Designing a nanobody against a ketosteroid isomerase homolog

The target is a ketosteroid isomerase homolog from Mesorhizobium: MSSFAEFMERREAAAEAYVRGRSDKVEAMASETEPSTFFGPDGKVLAGRSAIVASYQAGASRFGSDGESRLDVMQSAEGGDIAYWCGIQRAIVEMDGKAVPMNLRVTELFRREDGDWRLVHRHADFLRE

The starting nanobody, numbered sequentially along its chain: EVQLVESGGGLVQPGGSLRLSCAASGFTFSDAEMSWVRQAPGKGLEWIGRIGASGRTKYNPSLKSLVTISRDNSKNTLYLQMNSLRAEDTATYYCAKRKYGAFSDDGGIGALAYWGQGTTVTVSS

All structures and binding effects described here are computed predictions, and none has been measured.

Trial 1. What happens when the binder changes R to K at position 98 and Y to N at position 100? In CDR3, R98 forms a salt bridge with target E12 and lies against target R70 despite their like charges. Y100 rests on target A5 and M8 and hydrogen-bonds to target S76.

Result: The pair is predicted to destabilize the complex greatly, and no reliable pose emerges. Asparagine may be too small to cover the helix as tyrosine does, although either substitution could be responsible.

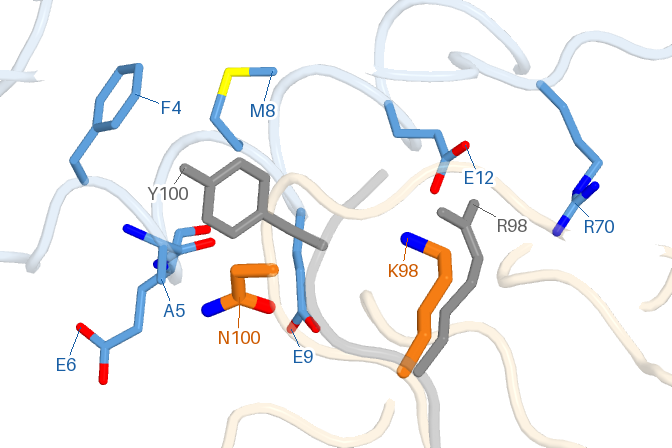
Y to N at 100 and R to K at 98, overlaid on the parent pose, with old side chains gray, new ones orange, and target residues including A5, M8, E12 and R70 blue. Dashes in these pictures mark polar contacts in a single prediction; some don't hold up in repeat predictions, and the text doesn't count them.

Trial 2. How does the binder fare with K to A at position 97 and Y to L at position 100? K97 makes a salt bridge with target E9, close to where Y100 covers target A5 and M8.

Result: It comes out far behind in the prediction, without a dependable placement. Alanine cannot pair with an acid, and leucine lacks tyrosine's ring and hydroxyl, so both losses may matter.

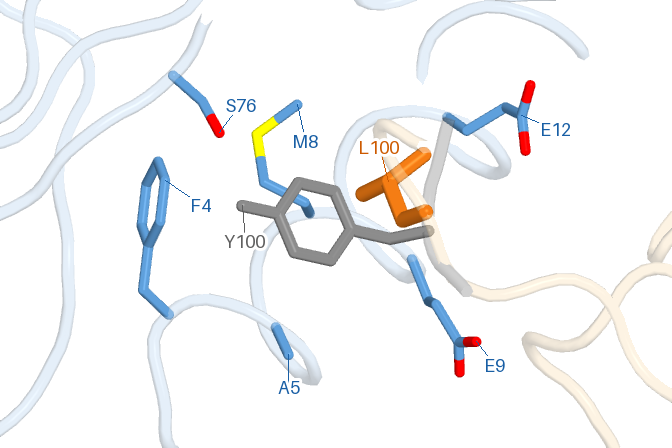
Y to L at 100, overlaid on the parent pose near target A5, M8 and S76.

Trial 3. What follows from A to S at position 53 and F to L at position 103? Binder A53, in CDR2, only grazes target A13 and E16, while F103, in CDR3, leans on target D72.

Result: This variant comes out ahead and becomes the parent sequence. S53 sits against target A13 and hydrogen-bonds to target E16, and L103 still meets D72. Binder S54 gains hydrogen bonding to target R20, while Y100 loses its bond to target S76. A small hydroxyl plausibly suits this charged stretch of helix, but the leucine may also contribute.

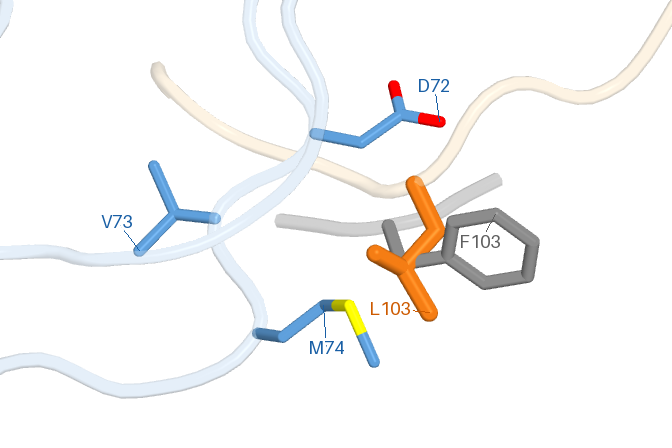
F to L at 103, beside target D72, V73 and M74.

Trial 4. What do R to Y at position 56 and A to G at position 111 do? In this parent, R56 of CDR2 forms a salt bridge with target D66 and hydrogen-bonds to its backbone. A111 of CDR3 just brushes target R70.

Result: Together they are predicted to stabilize the complex, and both are carried forward. Y56 lies across target D66 and E68, hydrogen-bonding to the latter, while G111 has no persistent contact. The ring's packing may outweigh the lost salt bridge, or glycine may let CDR3 settle differently.

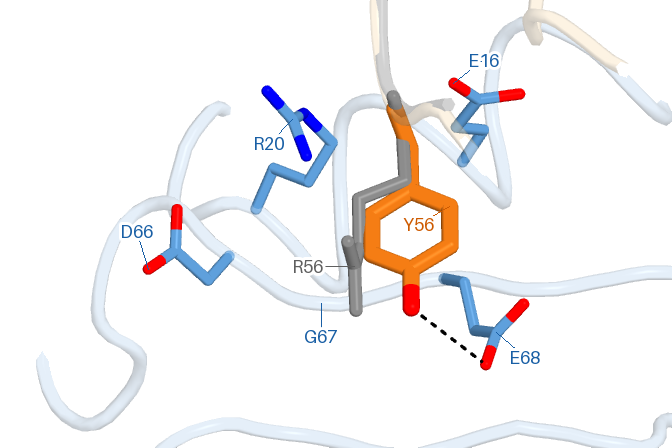
R to Y at 56, near target D66 and E68.

Trial 5. What is the effect of Y to N at position 56 with S to E at position 104? Binder Y56 spans target D66 and E68, and S104, in CDR3, hydrogen-bonds to target D72.

Result: The prediction puts this variant far behind the parent sequence. N56 turns toward target E16 and R20, and E104 hardly reaches target D72 and R90. Giving up the contacts around target E68 and D72 probably costs more than the new ones return.

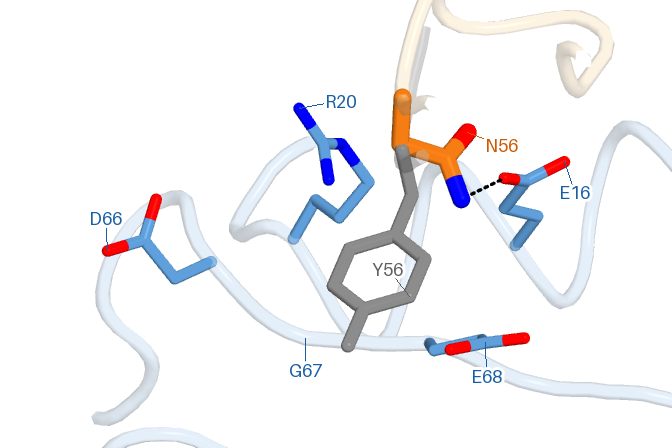
Y to N at 56, among target E16, R20, D66 and E68.

Trial 6. What if the binder takes Y to R at position 100 and S to Y at position 104? Y100 now covers target A5, M8 and E9, and S104 bonds to target D72.

Result: A large destabilization is predicted, with a different pose. R100 forms salt bridges with target E12 and E16, and the backbone of Y104 pairs with that of target V73. Arginine may draw the loop off its nonpolar patch toward the acids, so new salt bridges need not signal a better fit.

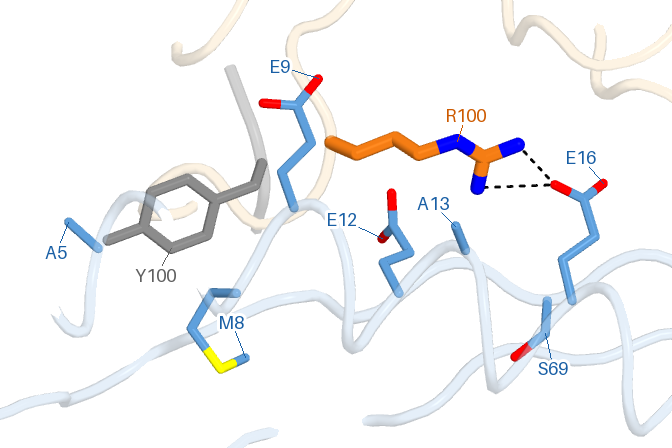
Y to R at 100, with target A5, M8, E12 and E16.

Trial 7. How do R to W at position 50 and S to Y at position 54 affect the complex? In CDR2, R50 pairs with target E68 and lies against target R70, while S54 touches target E16 and makes a backbone hydrogen bond with it.

Result: The variant falls far behind, and the prediction cannot place it reliably. Large aromatic rings may fit poorly on this charged surface, but there are no contacts to confirm that.

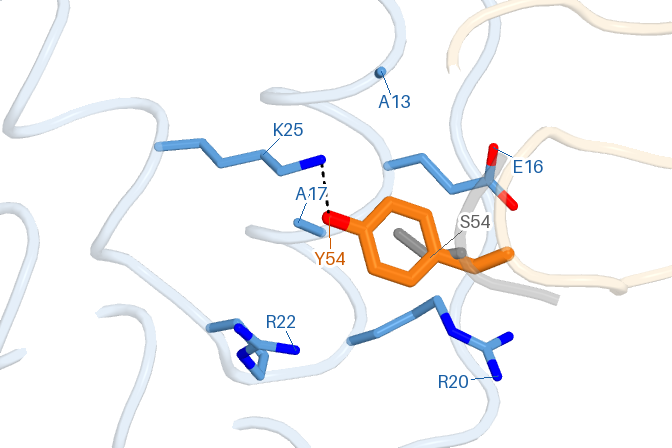
S to Y at 54, near target E16, A17 and R20.

Trial 8. What comes of G to S at position 52 and G to K at position 107? Binder G52, in CDR2, lightly touches target E16, and G107, in CDR3, has no lasting contact.

Result: This pair comes out behind in the prediction. S52 hydrogen-bonds to target E16, but neighboring S53 loses its backbone bond there and its packing against target A13. K107 finds no steady partner. The cost could lie in the CDR2 rearrangement or in removing a flexible glycine from CDR3.

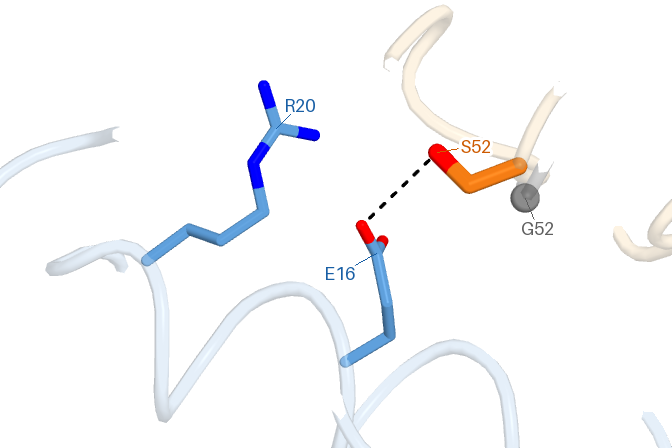
G to S at 52, beside target E16 and R20.

Trial 9. What happens when G to S at position 52, Y to N at position 56 and S to E at position 104 come together? In the parent, G52 skims target E16, Y56 covers target D66 and E68, and S104 bonds to target D72.

Result: The combination is predicted to stabilize the complex and becomes the parent sequence. S52 hydrogen-bonds to target E16, N56 rests on target E68, and E104 forms a salt bridge with target R70. Only S52 separates this variant from that of trial 5, so it makes the difference in this background. It may seat CDR2 so that the other two find suitable partners, though trial 8 shows that it does not guarantee a gain.

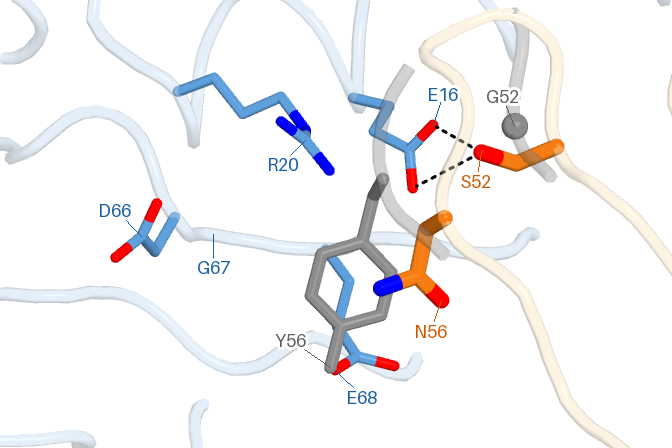
Y to N at 56 and G to S at 52, with target E16, R20 and E68.

Trial 10. How does the complex respond to G to I at position 101 and L to Y at position 103? Binder G101 makes a backbone-to-backbone hydrogen bond with V73 on a target strand, and L103 leans on target D72.

Result: It is predicted to be much less stable, and the pose shifts. I101 scarcely meets target V73, Y103 takes over the backbone bond, and Y100 leaves target A5. Glycine's lack of a side chain probably permits a close approach that branched isoleucine hinders, although the tyrosine may share the blame.

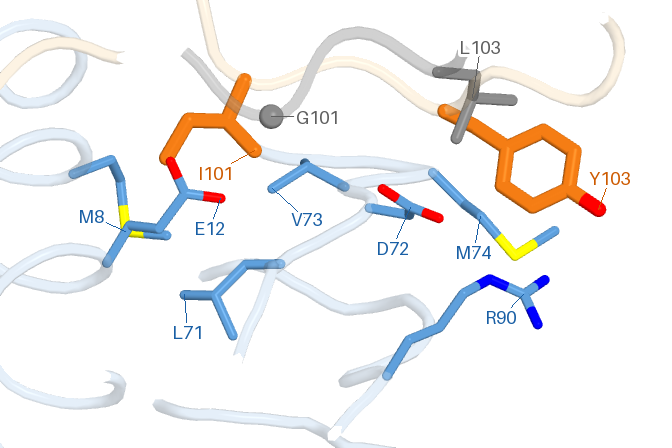
G to I at 101 and L to Y at 103, along target L71, D72 and V73.

Trial 11. What about R to K at position 98 with E to S at position 104? Binder R98 pairs with target E12 and lies against target R70, which is also the salt-bridge partner of binder E104.

Result: The variant comes out far behind in the prediction. K98 keeps the bridge to E12 but no longer packs against R70, whose positive charge remains close. S104 offers R70 only a hydrogen bond. Arginine's flat end and a nearby acid may be what make those adjacent positive charges tolerable.

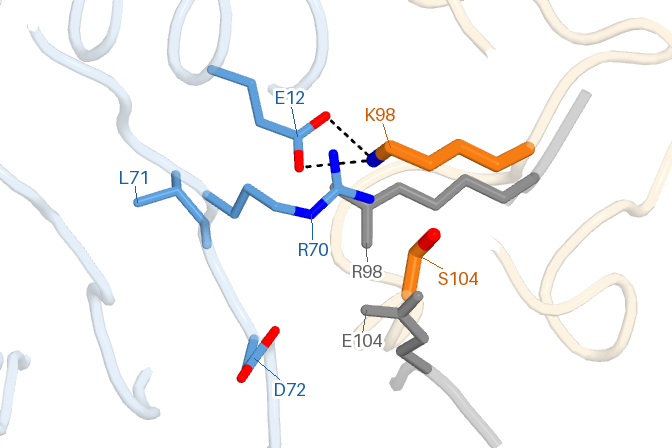
R to K at 98 and E to S at 104, near target E12, R70 and D72.

Trial 12. Where do S to H at position 53 and L to N at position 103 leave the binder? S53 sits against target A13, and L103 against target D72.

Result: They leave it far behind the parent in the prediction. H53 touches target A13 and hydrogen-bonds to target E16, and N103 still meets D72. However, binder S54 loses its packing and backbone bond with E16, and binder D31 leaves A13. Histidine may crowd its neighbors, while asparagine offers less nonpolar surface than leucine.

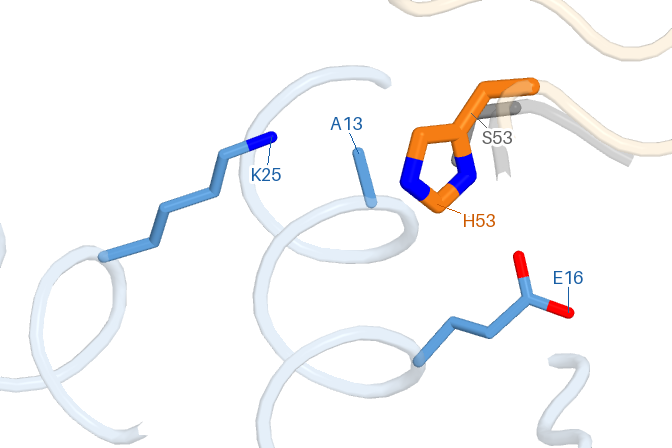
S to H at 53, beside target A13, E16 and K25.

Trial 13. What is the outcome of E to H at position 33, A to E at position 102 and E to D at position 104? Binder E33, in CDR1, and E104 both form salt bridges with target R70, which A102 only brushes.

Result: These substitutions are predicted to destabilize the complex severely, leaving no trustworthy pose. Target R70 may need acids with the proper position and reach, which a shorter aspartate and a relocated glutamate might not supply.

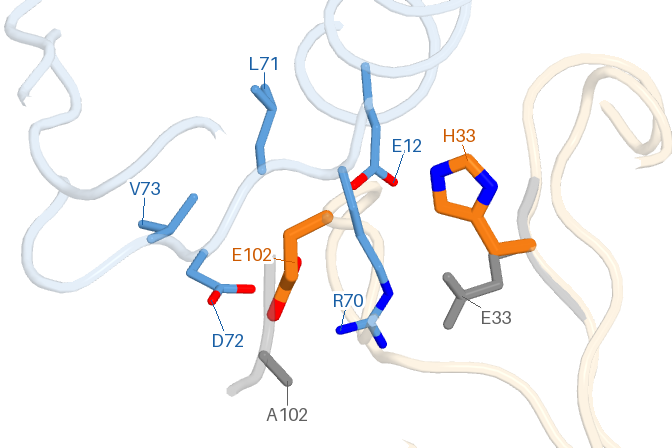
E to H at 33 and A to E at 102, overlaid on the parent pose near target E12, R70 and D72.

Trial 14. What happens with R to K at position 50, N to I at position 56 and L to Y at position 103? The original residues rest on target R70, E68 and D72, respectively.

Result: This variant trails far behind in the prediction and has no convincing placement, so contacts cannot explain the loss. Replacing R50 and introducing Y103 each featured in an earlier setback, but neither is tested alone.

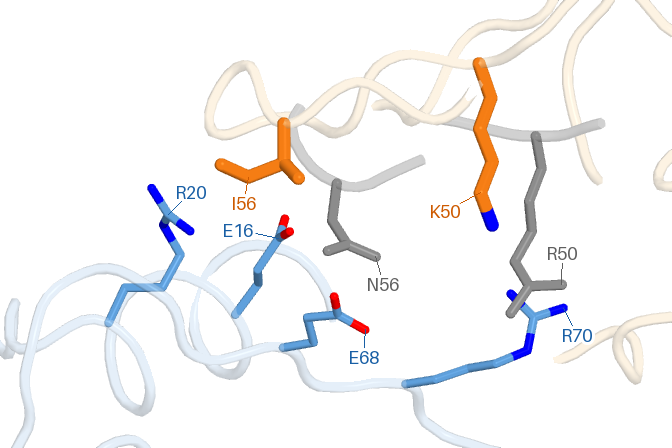
N to I at 56 and R to K at 50, with target E68 and R70.

Trial 15. How do N to S at position 56, L to P at position 103 and E to S at position 104 play out? Binder N56 touches target E68, L103 touches target D72, and E104 pairs with target R70.

Result: The set is predicted to destabilize the complex, so the parent sequence stays. S56 and P103 make only glancing contacts, and S104 hydrogen-bonds to target D72 instead of pairing with R70. Thinner packing and the missing salt bridge are the likely costs.

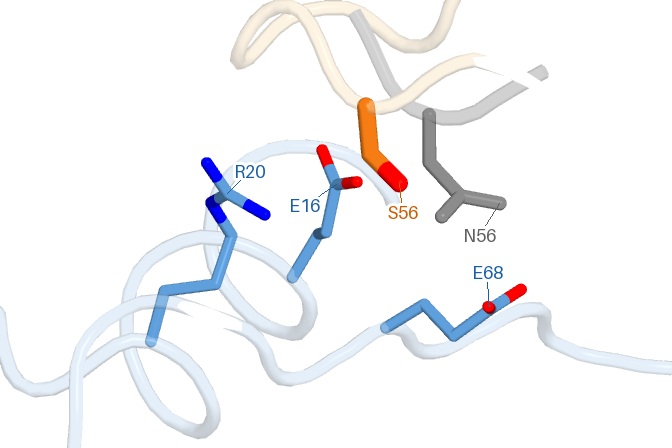
N to S at 56, near target E16, R20 and E68.

The best design overall is that of trial 9, which comes out far ahead of the start in the prediction. It carries S52, S53, N56, L103, E104 and G111.

Its sequence is: EVQLVESGGGLVQPGGSLRLSCAASGFTFSDAEMSWVRQAPGKGLEWIGRISSSGNTKYNPSLKSLVTISRDNSKNTLYLQMNSLRAEDTATYYCAKRKYGALEDDGGIGGLAYWGQGTTVTVSS

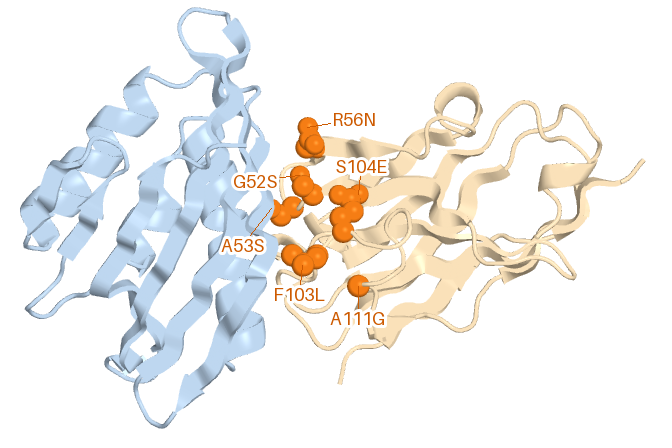
The whole final complex, with the target pale blue, the binder pale orange, and side chains that differ from the start as orange spheres.

The predictions favor a binder that engages both the target's helix and its neighboring strands. Along the helix, binder K97 and R98 supply positive charges for target E9 and E12, and D31 packs against target E9, R10 and A13. Aromatic Y100 covers target F4, A5, M8 and V73 and hydrogen-bonds to target S76. Small serines at binder positions 52 to 54 fit around target A13, E16 and R20.

On the strands, the favored design surrounds target R70 with glutamates at binder positions 33 and 104 and packed arginines at 50 and 98. It uses glycine at 101 for the backbone bond to target V73 and leucine at 103 against target D72. Binder N56, on target E68, and E104 come out ahead only in company with S52.

The predictions disfavor variants that add bulk at binder positions 53, 54 or 101, replace Y100, trade the interface arginines for lysine, or weaken the acids around target R70. Because these substitutions come in groups, each warning is best read as applying to the combinations tried.